Tuning a nanobody against the exchange factor MSS4

The nanobody covers a patch of MSS4 from Pancrustacea made of a short helical turn, neighbouring strands and the loops around them. The surface mixes exposed hydrophobic side chains with several acidic residues and a lysine. All structures and outcomes here are computed predictions, and none comes from an experiment.

Target sequence: MPDCSENYENEISEGHNVRSIKCKFCNSIILKPSVASFTTVQFQLPLMKQTGGTNHPETEELSLFWMVTDMLMFENVGFSNTVGNNKYLTCADCEAGPIGYYDLSSKKSYVALSRVKHC

Starting nanobody: QVQLQESGGGLVQAGGSLRLSCAASGSISSIYLAGWYRQAPGKEREFVAGIDKTEITYYADSVKGRFTISRDNAKNTVYLQMNSLKPEDTAVYYCAVKKGKRGNRRAILRMEGGYWGQGTQVTVSS

Numbering runs sequentially along each chain, not by an antibody scheme. At the start, the binder's CDR2 rests on target Met71, Leu72, Phe79 and Lys87, and framework Phe47 also meets Leu72. CDR3 lies along target Leu72 to Asn76 and forms salt bridges with Glu75 and Asp93. Each mutant is built on the best design so far and compared with it.

The first mutant has valine in place of Thr54, a CDR2 residue that grazes target Phe79, Ser80 and Lys87. It is predicted to diminish binding. The model cannot place this mutant reliably, but valine is about the size of threonine, so the lost hydroxyl is the likely cause.

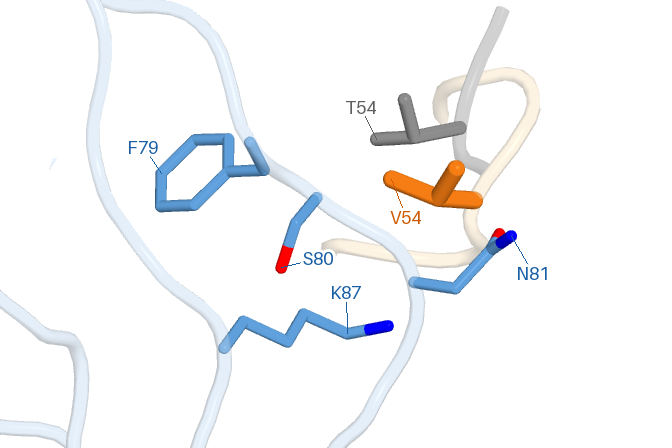
Valine in place of binder Thr54 near target Phe79, Ser80, Asn81 and Lys87, with the old side chain gray, the new one orange and target residues blue. These views use one predicted model apiece and draw its polar contacts as dashes; a bond that most other predictions lack is treated as absent in the text.

Next comes isoleucine in place of Lys101, in CDR3, where the lysine only brushes target Glu95. This mutant is less likely to bind, by the model, and has no dependable pose. So light a contact explains little, though a hydrophobic side chain may be unwelcome at this polar edge.

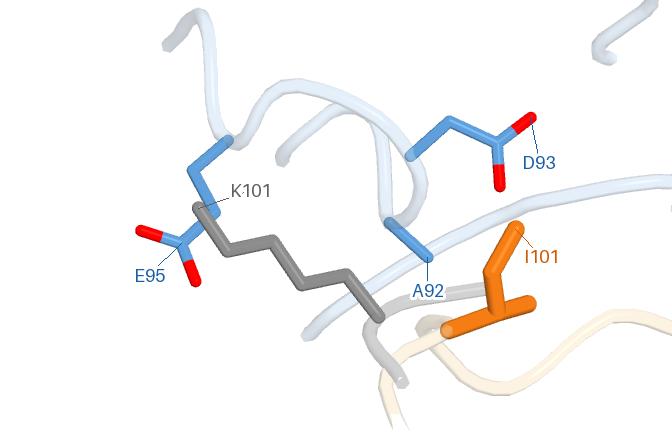
Isoleucine in place of binder Lys101, overlaid on the earlier pose near target Ala92, Asp93 and Glu95.

Lysine in place of Arg102 alters the CDR3 residue that forms the salt bridge with target Asp93. The edit is predicted to be neutral and is not kept. Retaining the positive charge may be enough, but the pose is too uncertain to say whether the bridge survives.

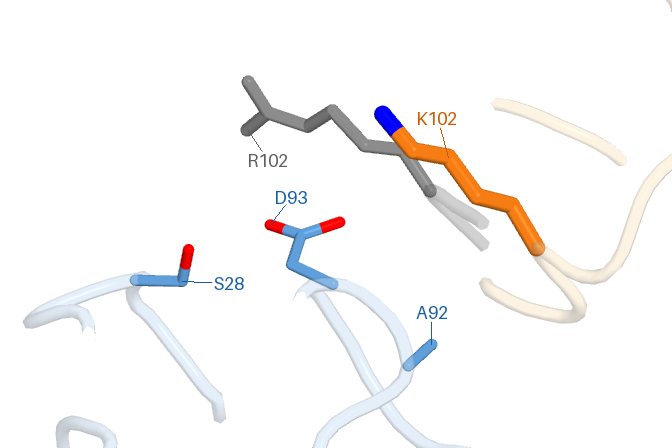
Lysine in place of binder Arg102, with target Ser28, Ala92 and Asp93.

In CDR1, threonine in place of Tyr32 removes a ring that has no consistent contact with the target. The mutant is about as likely to bind, by the model. Threonine makes no lasting contact either, which probably explains the indifference, and the tyrosine stays.

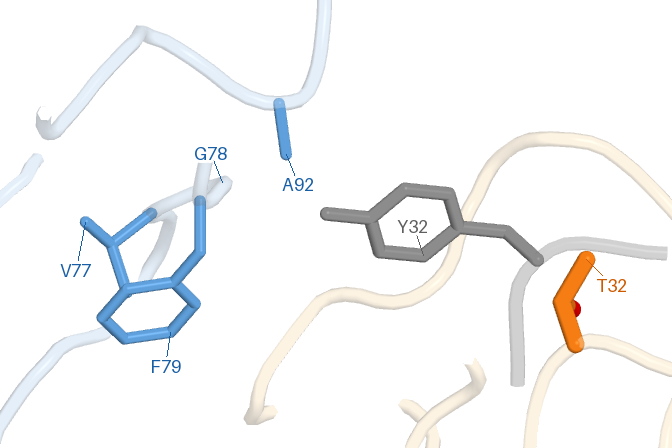
Threonine in place of binder Tyr32, with target Val77, Gly78, Phe79 and Ala92.

Back in CDR2, threonine in place of Asp52 changes a residue at the fringe of target Phe79. The prediction is deleterious, and no clear pose emerges. That faint contact does not account for the loss; the aspartate may instead help shape its own loop. The starting nanobody remains the best design so far.

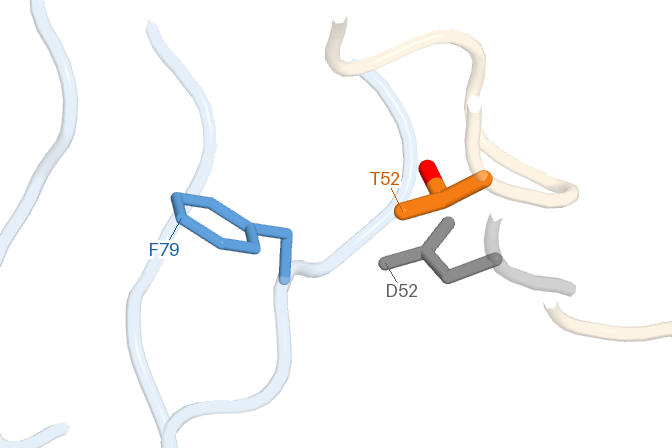
Threonine in place of binder Asp52, beside target Phe79.

The next mutant combines lysine in place of Arg102 with glutamate in place of Arg105, both in CDR3. Arg102 pairs with target Asp93. Arg105 lies against target Leu72, Phe74 and Glu75, hydrogen bonds to the Leu72 backbone, and makes a backbone-to-backbone bond with Glu75. Together the edits are predicted to boost binding, and both are carried forward. The pose shifts: Lys102 now pairs with target Glu95, while Glu105 rests on target Val77 and Phe79 and bonds backbone to backbone with Val77. Since the lysine alone was neutral, the gain presumably comes from the glutamate or the combination, perhaps by seating CDR3 against the target strand.

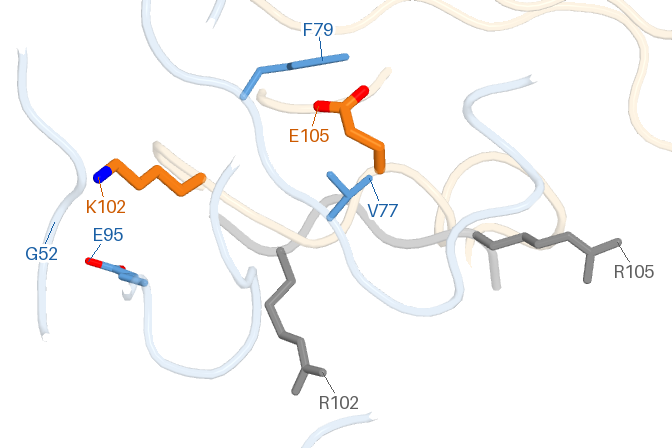
Lysine in place of binder Arg102 and glutamate in place of Arg105, with the old binder overlaid on the new pose near target Gly52, Val77, Phe79 and Glu95.

On that background, one mutant has proline in place of Ile56 and tyrosine in place of Arg106. Ile56 in CDR2 sits against target Phe79 and Lys87, and Arg106 in CDR3 leans on target Glu75 and forms a salt bridge with it. The pair is predicted to be strongly deleterious, leaving no trustworthy pose. Losing either the hydrophobic contact or the charge pair could be responsible.

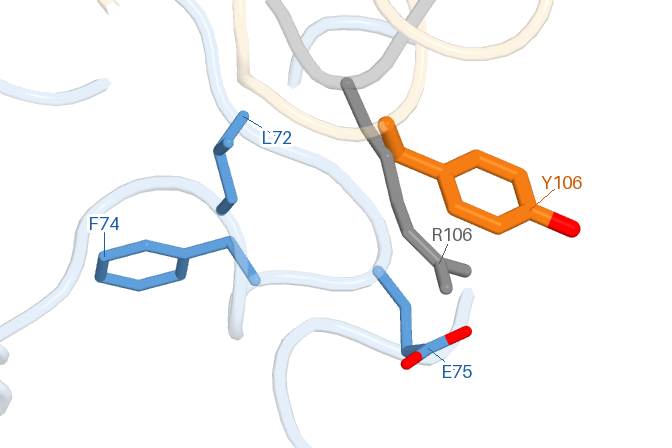
Tyrosine in place of binder Arg106, overlaid on the earlier pose near target Leu72, Phe74 and Glu75.

Another pairs tyrosine in place of Asp52 with valine in place of Thr54. Asp52 still only skims target Phe79, but Thr54 now hydrogen bonds to target Lys87. By the model, this mutant is far less likely to bind, and its placement is unresolved. Valine cannot make that bond and a tyrosine ring may crowd the loop, though their shares of the loss cannot be separated.

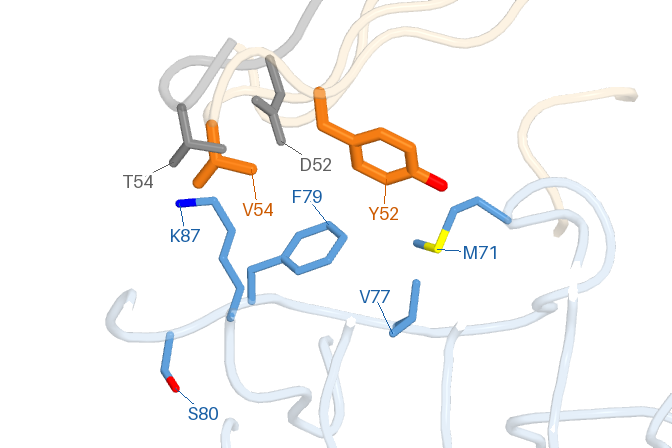
Tyrosine in place of binder Asp52 and valine in place of Thr54, with target Met71, Val77, Phe79, Ser80 and Lys87.

Arginine in place of Asn104 changes a CDR3 residue that hydrogen bonds to the backbone of target Glu75 and Val77 and touches Ala92. Predicted binding diminishes sharply. There is no reliable pose to inspect, but a long, charged side chain may not fit so close to the target backbone.

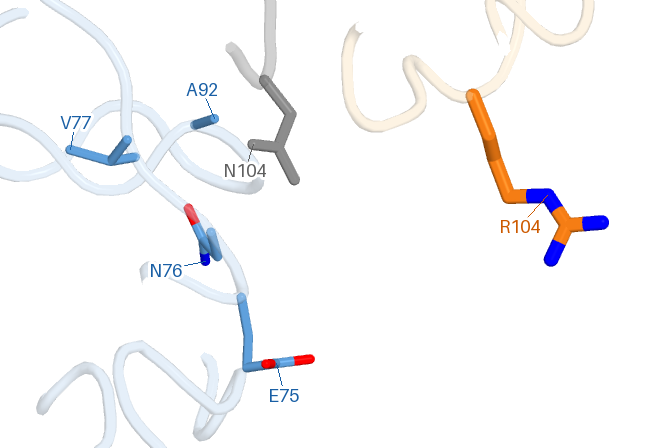
Arginine in place of binder Asn104, overlaid on the earlier pose near target Glu75, Asn76, Val77 and Ala92.

Proline in place of Asn104 alters the same residue, with its two target backbone partners and its contact with Ala92. This edit is predicted to be strongly beneficial, and the mutant becomes the best design so far. The pose shifts again, and Pro104 keeps the Ala92 contact without the hydrogen bonds. Elsewhere, binder Lys102 gains packing against target Glu95, Glu105 against Met71, and Ile108 against Leu72. A compact, rigid residue probably holds CDR3 in a shape that lets its neighbours fit more closely.

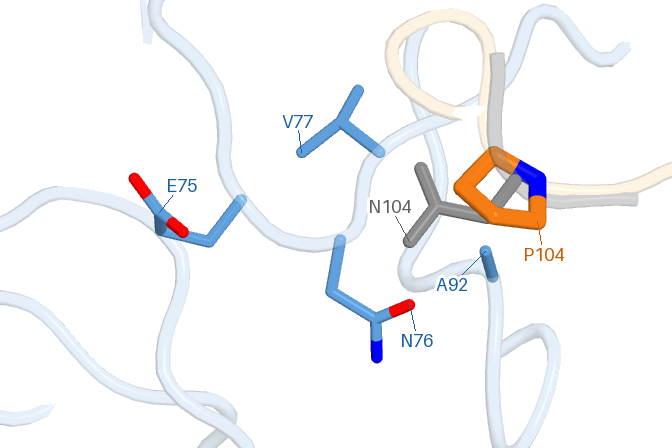
Proline in place of binder Asn104, with target Glu75, Asn76, Val77 and Ala92.

Glutamate in place of Tyr58 swaps out the CDR2 ring lying on target Met71 and Leu72. The mutant is much less likely to bind, by the model, which finds no convincing pose. A carboxylate is presumably a poor cover for two hydrophobic side chains.

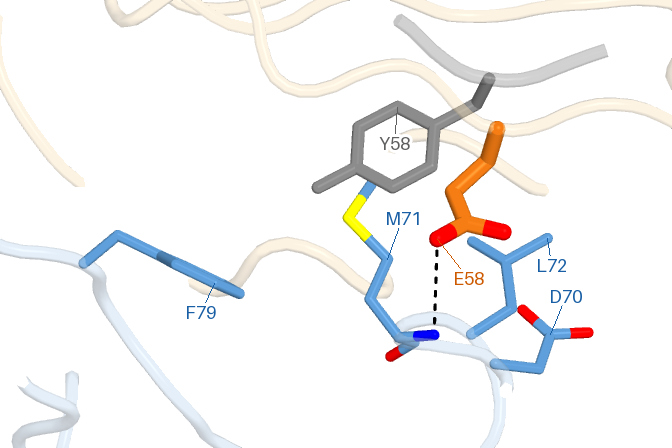
Glutamate in place of binder Tyr58, with target Asp70, Met71, Leu72 and Phe79.

Serine in place of Gly103 comes together with tryptophan in place of Arg106. The glycine lightly touches target Val77, Gly78 and Ala92, while the arginine hydrogen bonds to the target Leu72 backbone and rests on Glu75. The combination is predicted to diminish binding greatly, and the pose is uncertain. Serine may strain a tight turn, and tryptophan lacks arginine's charge and flexible reach, but neither is tested alone.

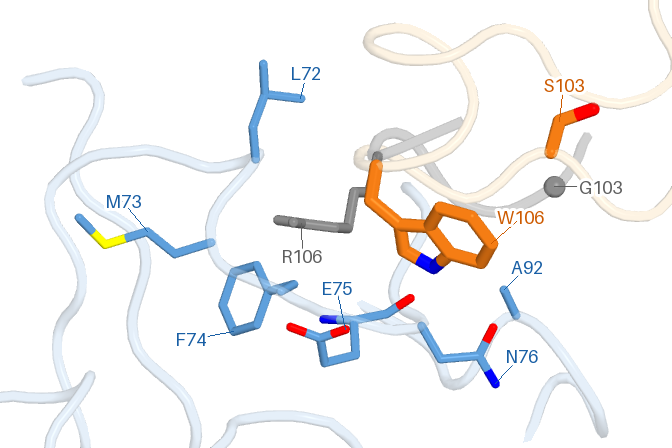
Serine in place of binder Gly103 and tryptophan in place of Arg106, overlaid on the earlier pose near target Leu72 to Asn76 and Ala92.

A further mutant has glutamate in place of Asp52, at the rim of target Phe79, and phenylalanine in place of Pro104, which sits on target Ala92. The predicted effect is severely deleterious, with no settled pose. Phenylalanine gives up proline's rigidity and adds bulk, as arginine did here, although the longer acid at position 52 may contribute too.

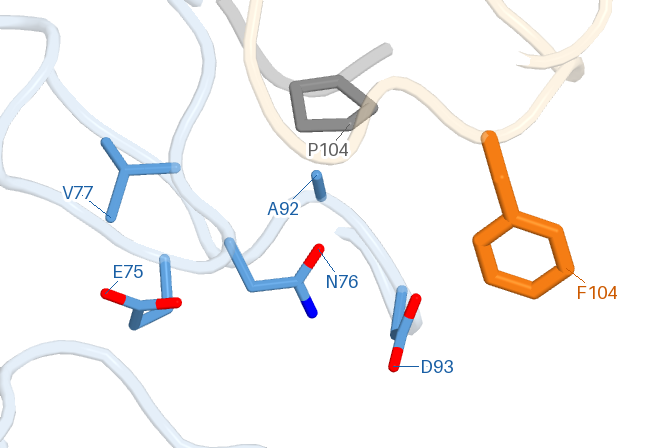
Phenylalanine in place of binder Pro104, overlaid on the earlier pose near target Glu75, Asn76, Val77, Ala92 and Asp93.

Aspartate in place of Lys101 reverses the charge of a CDR3 residue that by now has no regular target contact. The mutant is more likely to bind, by the model, and the edit is kept. Asp101 makes no consistent contact either, so the interface does not explain the gain. Given the earlier loss with isoleucine, this position may prefer a polar residue, with aspartate perhaps steadying a loop rich in positive charge.

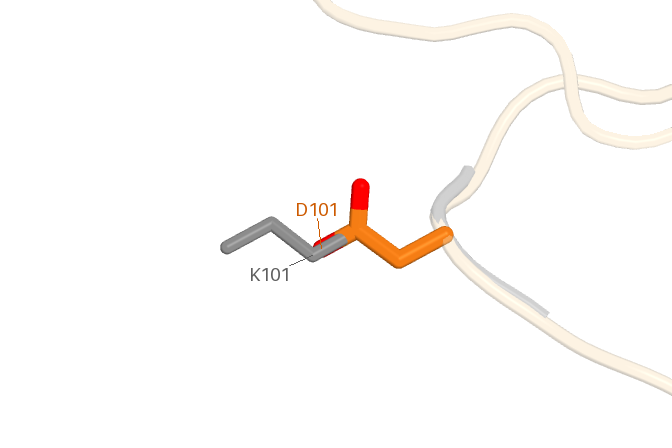
Aspartate in place of binder Lys101, with no target residue close enough to be drawn.

Glutamate in place of Thr54 changes the CDR2 residue hydrogen bonded to target Lys87. A large drop in binding is predicted, and the mutant cannot be placed with confidence. An acid next to a lysine looks attractive, but this result and the valine one suggest that the site needs both threonine's short reach and its hydroxyl.

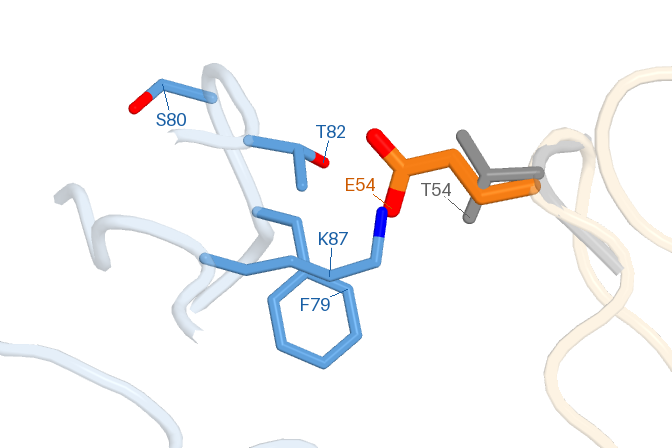
Glutamate in place of binder Thr54, overlaid on the earlier pose near target Phe79, Ser80, Thr82 and Lys87.

Aspartate in place of Arg106 alters the CDR3 side chain that bonds to the target Leu72 backbone and forms a salt bridge with Glu75. It is predicted to be highly deleterious, and no firm pose results. Aspartate is probably too short to reach that backbone and would repel Glu75. This single edit supports a need for arginine that the tyrosine and tryptophan double mutants could only suggest.

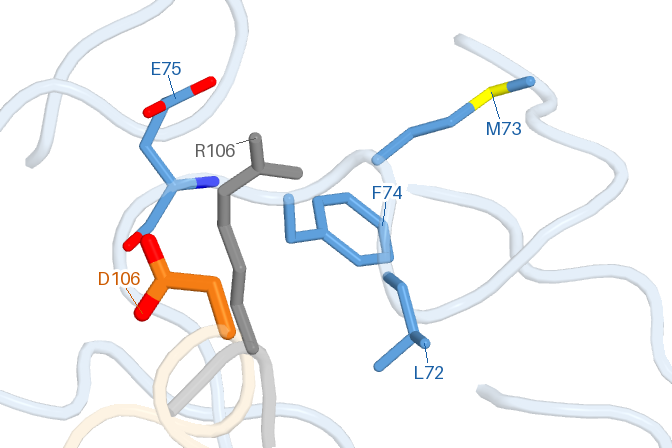
Aspartate in place of binder Arg106, overlaid on the earlier pose near target Leu72, Met73, Phe74 and Glu75.

The best design overall has aspartate in place of Lys101, lysine in place of Arg102, proline in place of Asn104 and glutamate in place of Arg105, all in CDR3. By the model, it is far more likely to bind than the start, though its predicted interface is only moderately confident.

Final nanobody: QVQLQESGGGLVQAGGSLRLSCAASGSISSIYLAGWYRQAPGKEREFVAGIDKTEITYYADSVKGRFTISRDNAKNTVYLQMNSLKPEDTAVYYCAVKKGDKGPERAILRMEGGYWGQGTQVTVSS

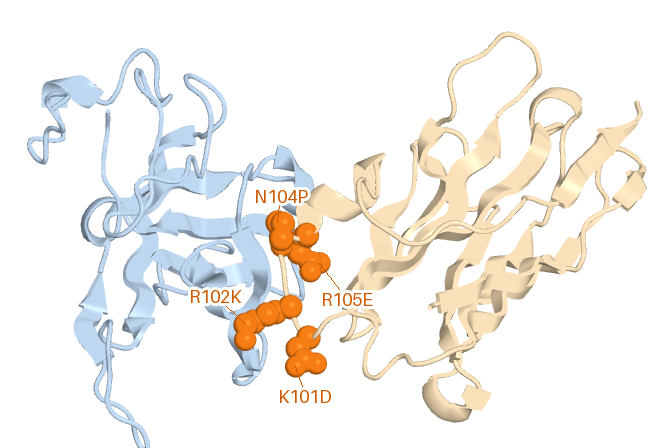
The final complex, with the target pale blue, the binder pale orange and the side chains that differ from the start as orange spheres.

The predictions favor a binder that covers target Met71, Leu72 and Phe79 with hydrophobic side chains, here Ile56, Tyr58, Ile108 and Leu109. Around that core, they favor a short hydroxyl side chain at binder position 54 for target Lys87, arginine at 106 for target Glu75 and the Leu72 backbone, and lysine at 102 for target Glu95. CDR3 does best with a compact proline at 104 over target Ala92, Glu105 bonded through its backbone to target Val77, and aspartate at 101 off the interface. They argue against bulk at binder position 104, acids at 54, 58 or 106, and isoleucine at 101. Binder Asp52 also looks best left alone, since every mutant that replaces it is predicted to bind less well.